Redesigning a minibinder for an Arabidopsis lipid transfer protein

The target was non-specific lipid transfer protein GPI-anchored 8 from Arabidopsis thaliana.

Target sequence: QFFGDVQQAMRCVAKLMPCQPYIHLSIPPPPLCCNPMKQIAEKDVSCLCTAFKHPDLLRFLALTKENAIKILDSCGINHDPSVCNKTNPSSPAALPEAATS

Starting binder sequence: MTEEEREKKITINKVILQFKDELFKLLRKNAKKMFKEFGIKSPKIQKAIKEKMEKQLEERFERAEKRLKELLAQ

Predicted complex (target, then binder):
């Protein structure tokens, strides 16, 4: 359902907010930014992928997919850029995401 | 069906307002952490920085509000 996808993307984009002050600065991102980013990348990668699918929402934080990935790299966060291109273990359909194998 | 369209439009506006409110709350919270991290203690300077950050976020919402309504309605 389109409405649920956009609403989920909004919540996911909001989780990137701690990094907003550092996007255009030439300094390494501090733990104030990197810790929330690491948590999302480890515990909620589908949320990160959903945010990347909505560049219009990322722009509220002055983010693009490219500079968000640069923040992940600067934070030393292990991320697999291909994971968002693949089908996640569970489909983003109306059914529970954890139930599919 | 007209009643459900009215309810959907009200819900869309509520979702956008909630998203806006959440981003402004987070902006203020993160600005306070940034001021502490960088030793910015002057209330006048803190206010000026926060107001600039809030103005920029408000402008982003003004530019994107129509697109947000389209995304939520479609």
């Amino acid at each position: 359902q389109f409405f649920g996808d956009v609403q989920q993307a909004m919540r996911c984009v909001a989780k990137l907010m701690p990094c907003q002050p550092y996007i255009h600065l030439s300094i390494p991102p501090p733990p104030l930014c990197c810790n929330p980013m690491k948590q999302i990348a480890e515990k909620d990668v589908s949320c990160l992928c959903t945010a990347f699918k909505h560049p219009d929402l990322l722009r509220f934080l002055a983010l693009t997919k490219e500079n968000a990935i640069k923040i992940l790299d600067s934070c030393g966060i292990n991320h697999d850029p291909s994971v968002c291109n693949k089908t996640n273990p569970s489909s983003p359909a109306a059914l529970p995401e954890a139930a599919t194998s | 069906m007209t009643e459900e369209e009215r309810e959907k439009k009200i819900t869309i506006n509520k979702v956008i307002l909630q998203f806006k409110d959440e981003l402004f709350k987070l902006l203020r919270k993160n600005a306070k952490k940034m001021f502490k991290e960088f030793g910015i203690k002057s209330p006048k300077i803190q206010k000026a920085i926060k107001e600039k950050m809030e103005k920029q976020l408000e402008e982003r919402f003004e530019r994107a509000e129509k697109r947000l309504k389209e995304l939520l309605a479609q």

All structures and outcomes here are computed predictions, with no experiment to confirm them.

The first trial made the replacement Q74->N at the binder's C-terminus, where glutamine grazed the target's F2. It was predicted to be neutral. Asparagine rested more closely against F2, apparently to little effect, and the starting design remained the template, the best design so far on which each trial was built.

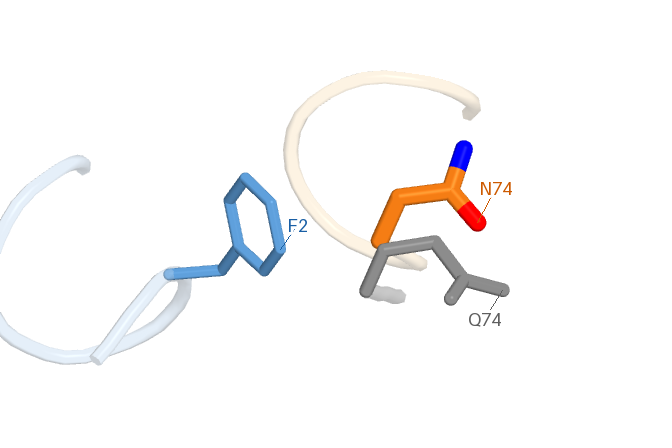
Q74->N beside target F2, with the old side chain in gray, the new one in orange and the target in blue. These views use one predicted model apiece and draw its polar contacts as dashes; the text counts only contacts that most of the models share.

Trial 2 combined T11->I/M53->R. In the binder's first helix, T11 lay against target F3, while M53 in the second helix brushed target Q20 and P21. The pair ranked worse. Isoleucine kept the F3 contact and arginine only skimmed P21, while contacts with target P18 and L32 disappeared elsewhere. This trial could not separate the two replacements.

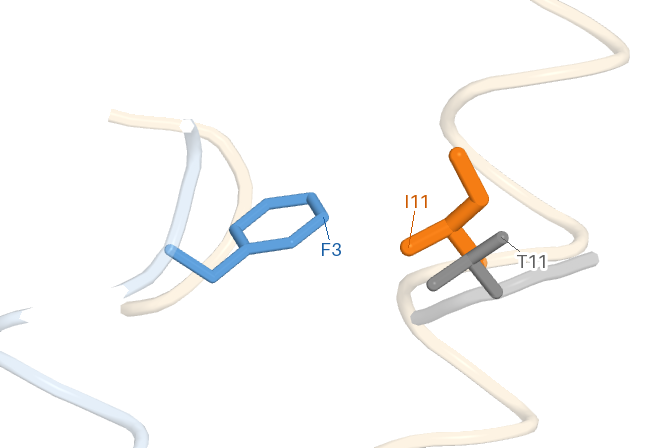
T11->I next to target F3.

Trial 3 tried F19->I/Q74->L. The ring of F19 sat against target M10 and F60, and Q74 lay at the edge of target F2. The design came out far behind, and the model could not place it reliably. Isoleucine may have been too short to bridge M10 and F60, though the terminal leucine could also have contributed.

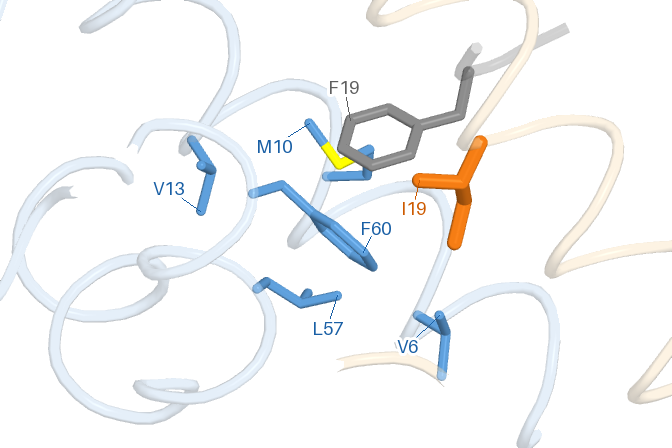
F19->I among target V6, M10, V13, L57 and F60.

Next came N30->L/L72->F, changing an asparagine that met target P18 and a leucine nestled among target F3, V6 and M10. This was computed to be strongly unfavorable, with no dependable binding arrangement. Either the loss of a polar group or crowding by the larger ring might have been responsible.

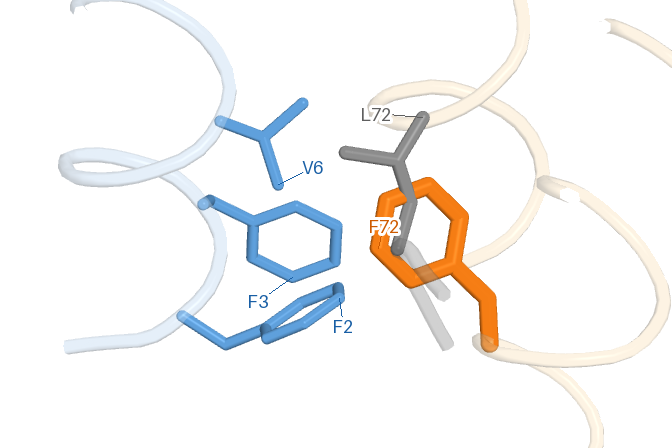
L72->F near target F2, F3 and V6, with the old binder overlaid on the new pose.

In trial 5, F24->K/E58->K altered two residues that had no consistent contact with the target. The result ranked far worse, and its position on the target became uncertain. Direct contacts did not explain this, although the added positive charge might have disturbed the binder's own helices.

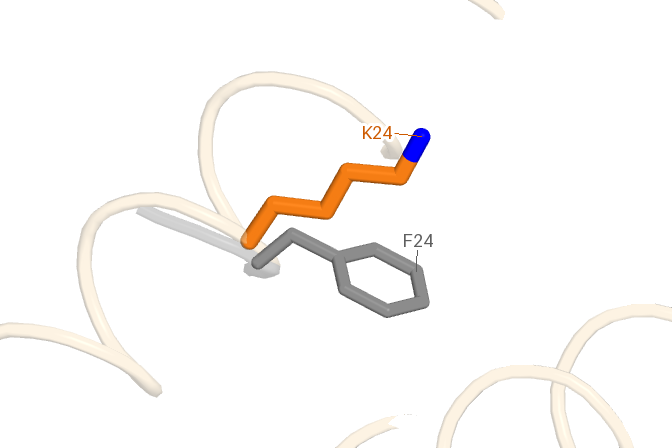
F24->K with the old binder overlaid on the new pose and no target residue near enough to draw.

Trial 6 made a single replacement, L23->F, where leucine touched target A14 and F60. By the model, this design was less likely to bind. No trustworthy pose emerged, but a plausible reading is that a rigid ring fitted this hydrophobic space less well than leucine.

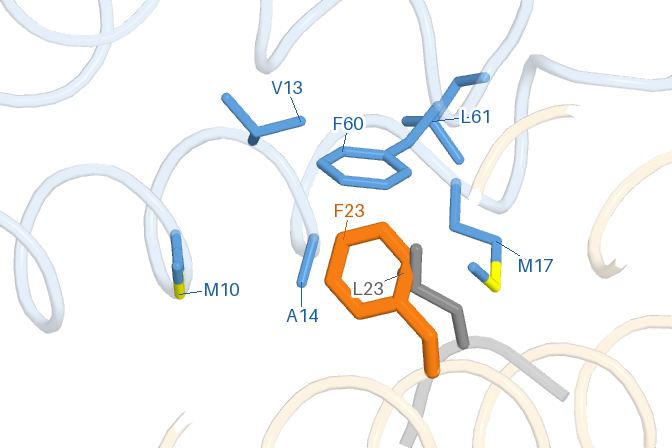
L23->F among target residues including A14, M17 and F60.

Trial 7 paired R60->L/Q74->N. Binder R60 lay along target F60, and Q74 lightly touched target F2. The prediction put the pair far behind, without a clear docking position. Because Q74->N alone had been neutral, the likelier cause was the loss of arginine's long reach and polar tip.

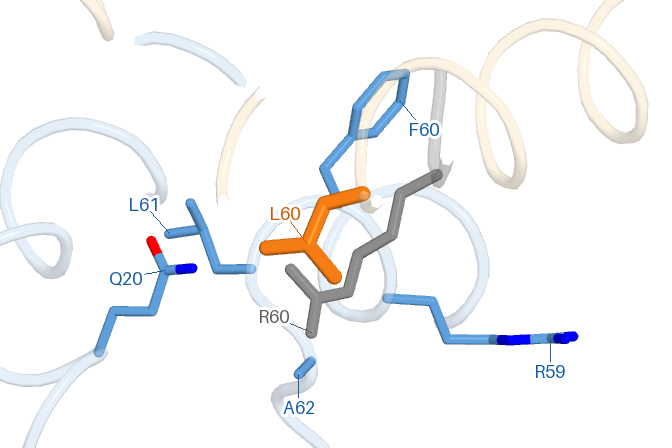
Binder R60->L near target Q20, R59, F60, L61 and A62.

With N30->D/L71->F, trial 8 changed the asparagine beside target P18 and a leucine that only grazed target F2, V6 and D56. It was predicted to be highly deleterious, leaving the pose unresolved. A charge beside proline or a bulky ring beside acidic D56 could each have been a poor match.

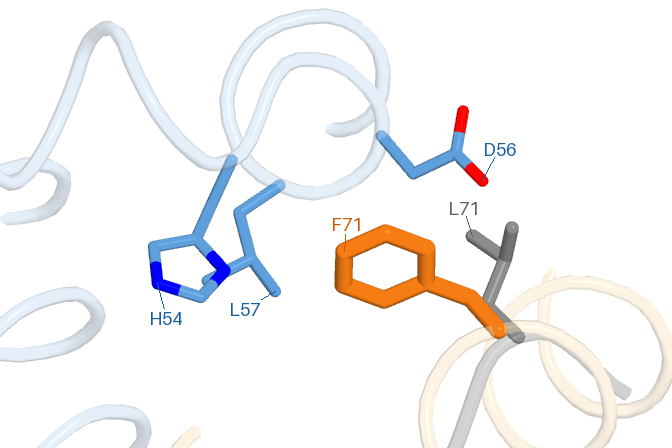
L71->F near target H54, D56 and L57, with the old binder overlaid on the new pose.

Trial 9 introduced M34->L/R67->K. Methionine rested on target P21, and arginine formed a salt bridge with target D56. Although both replacements were conservative, the design ranked far worse and could not be placed with confidence. Both new side chains were shorter, so lost reach at either site may have mattered.

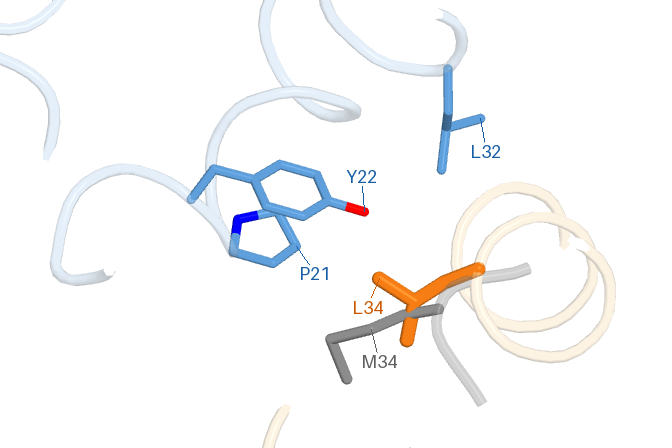
M34->L beside target P21, Y22 and L32.

Trial 10 tested L71->R, at the leucine loosely neighboring target F2, V6 and D56. It came out far ahead and became the template. R71 formed a salt bridge with D56, taking over from binder R67, which now sat near the like-charged target R59. The gain probably came from turning a marginal hydrophobic contact into a well-placed charge pair.

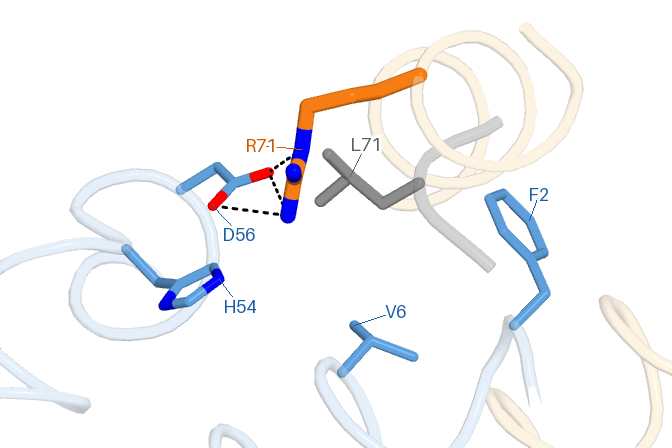
L71->R with target F2, V6, H54 and D56.

Trial 11 added F24->W/L27->N. F24 had no regular target partner, whereas L27 leaned on target M17. The ranking hardly moved, so the template was kept. Tryptophan stayed out of the interface and asparagine still met M17, suggesting that this contact did not require a hydrophobic side chain.

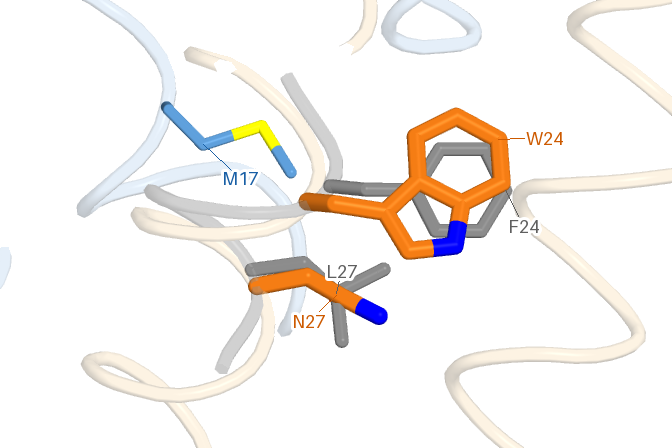
F24->W/L27->N shown with target M17.

Trial 12 repeated T11->I/M53->R, now with R71 present. T11 still touched target F3, and M53 just reached target P21. The combination again ranked worse. Isoleucine stayed on F3 and arginine brushed target Q20 and P21, so the contacts offered no clear explanation.

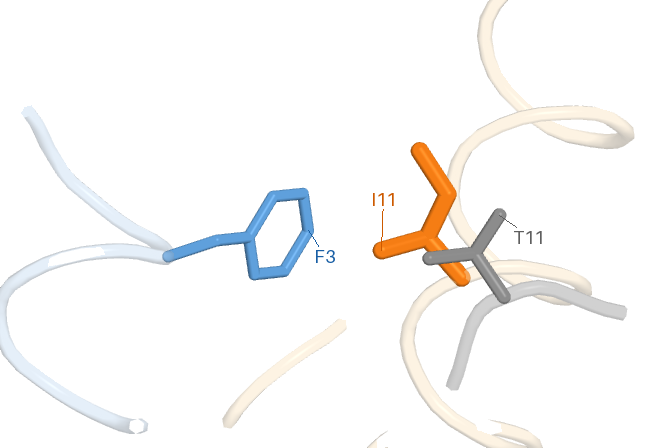
T11->I beside target F3.

In trial 13, K8->L/N30->W replaced a lysine lying against target F3 and the asparagine next to target P18. The model judged this design far less likely to bind and gave no reliable pose. Leucine, aspartate and tryptophan at binder position 30 had now all accompanied large losses. That hinted at a preference for a small, neutral, polar residue, though none was tested alone.

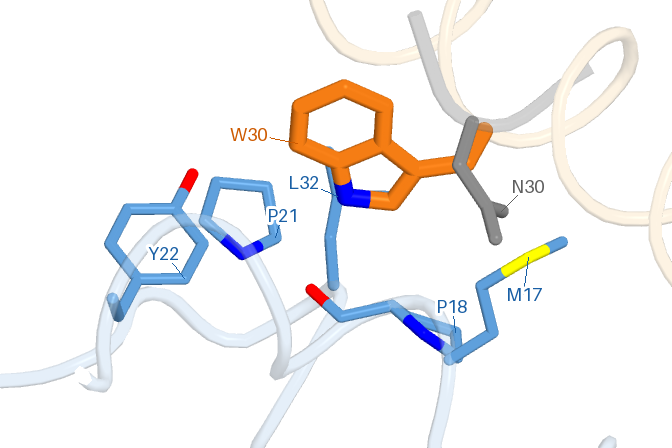
N30->W among target M17, P18, P21, Y22 and L32.

Trial 14 took T11->I by itself, at the threonine facing target F3. It was predicted to be neutral and was not kept. Isoleucine preserved the contact, so either branched side chain seemed to suit F3. This pointed to M53->R as the likely liability in the earlier pairs.

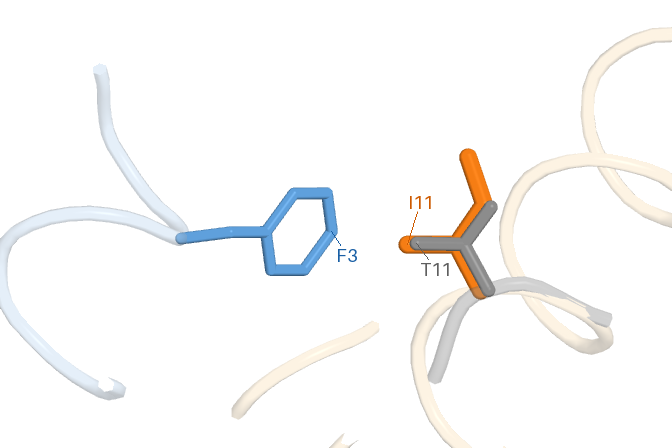
T11->I against target F3.

Trial 15 applied R60->F/R67->K. Binder R60 hydrogen-bonded to the backbone of target F60 and lay against target F60 and A62, while R67 sat near target R59. The change was computed to be unfavorable. The binder shifted, its new ring meeting target Q20, F60 and L61, its K67 finding no steady partner and its F19 leaving target F60. Phenylalanine's inability to supply that hydrogen bond may have contributed.

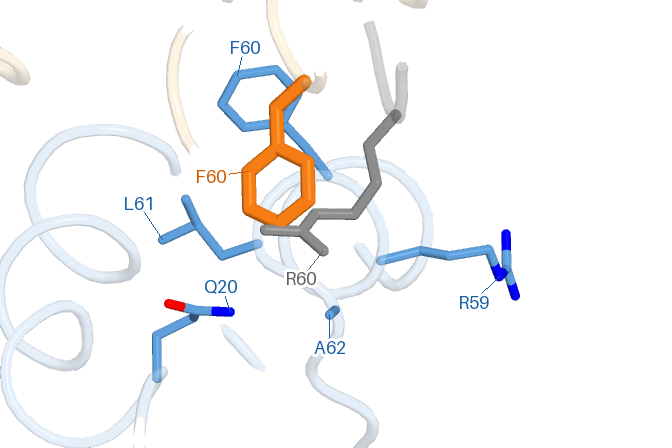
Binder R60->F near target Q20, R59, F60, L61 and A62.

Trial 16 made the replacements L57->R/R67->Q. Binder L57 skimmed target M17 and F60, and R67 still faced the positive charge of target R59. The design ranked better, and both replacements entered the template. R57 made no lasting target contact, while Q67 lay against R59 and hydrogen-bonded to it. Trading repulsion for a hydrogen bond was a plausible reason, although neither replacement was tested alone.

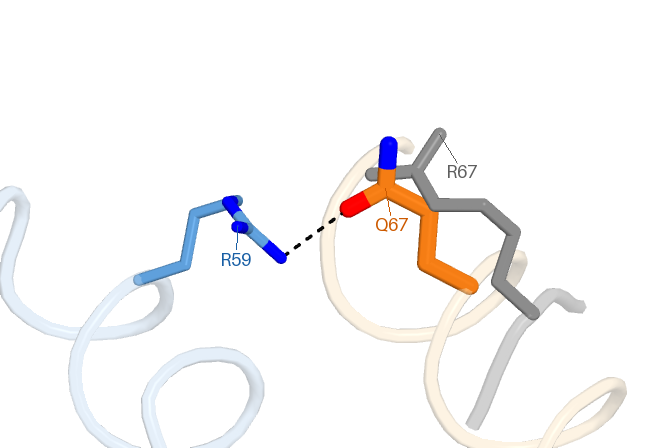
R67->Q next to target R59.

Trial 17, F61->Y, added a hydroxyl to a binder ring that rested on target F60. It came out level with the template, which stayed unchanged. Tyrosine held the same contact, suggesting that either aromatic ring would serve.

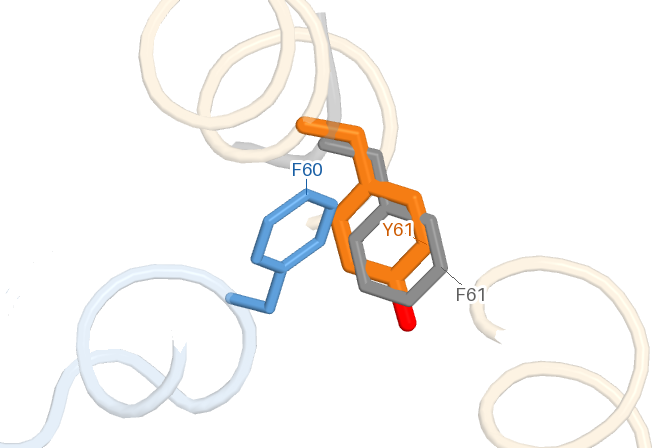
Binder F61->Y beside target F60.

In trial 18, R71->L restored the original leucine in place of an arginine that had a salt bridge to target D56 and a hydrogen bond to target H54. The reversal was computed to be strongly unfavorable, and the pose became unreliable. With glutamine at binder position 67, neither site could now offer D56 a positive charge, which supported the importance of that pairing.

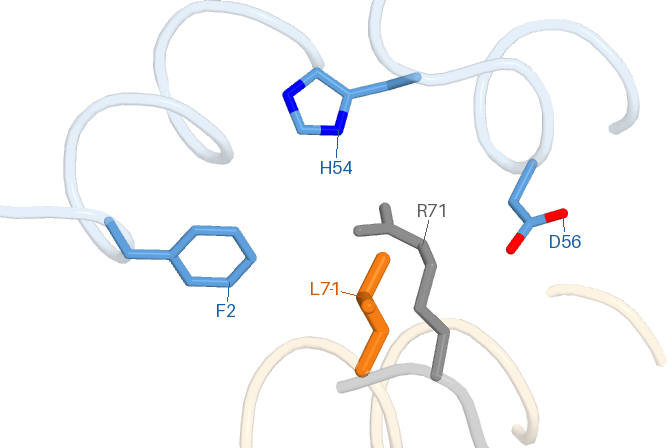
R71->L with target F2, H54 and D56.

Trial 19 combined L27->N/R57->L. L27 touched target M17, while R57 had no steady target partner. This design came out slightly ahead and became the template. N27 kept the M17 contact, the restored leucine grazed target F60, and binder E37 gained a contact with target L32. The small gain could not be assigned to either replacement, but it suggested that R57 had been dispensable.

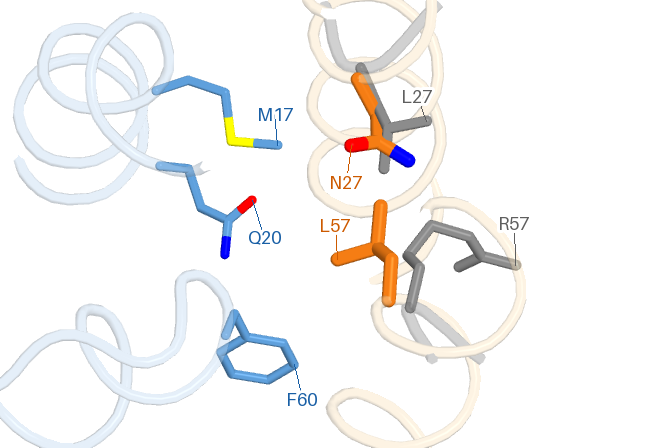
L27->N/R57->L near target M17, Q20 and F60.

That design was the best overall. It carried L27->N/R67->Q/L71->R, ranked far better than the start and had a confidently predicted interface.

Final binder sequence: MTEEEREKKITINKVILQFKDELFKLNRKNAKKMFKEFGIKSPKIQKAIKEKMEKQLEERFERAEKQLKERLAQ

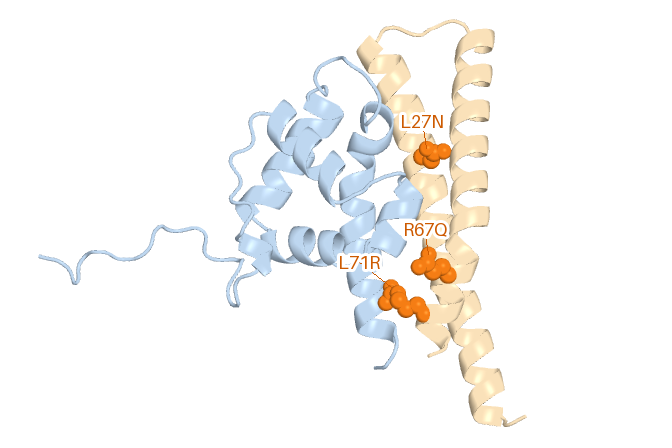
The final complex, with the target in pale blue, the binder in pale orange and side chains that differ from the start as orange spheres.

The predictions favor a binder that covers this target's hydrophobic surface and matches the charges beside it. The clearest preference is for arginine at binder position 71, paired with target D56. With that in place, neutral glutamine at binder position 67 appears to suit target R59 better than a positive residue does. Binder R60 seems worth keeping for its hydrogen bond to the backbone of target F60.

In the modelled interface, binder F19, F61, A64 and L68 surround target F60, while binder L23, M34 and L72 meet target A14, P21 and V6 respectively. These positions appear to want nonpolar side chains of the right size, and binder N30 adds a hydrogen bond to the backbone of target M17. The binder tolerates isoleucine at 11, tyrosine at 61 and asparagine at 27 or 74. The predictions argue against leucine at 71, phenylalanine at 23 and probably arginine at 53 or a hydrophobic residue at 60. On the weaker evidence of paired replacements, they also favor leaving binder F19, N30, M34 and L72 alone and avoiding lysines at 24 and 58 together.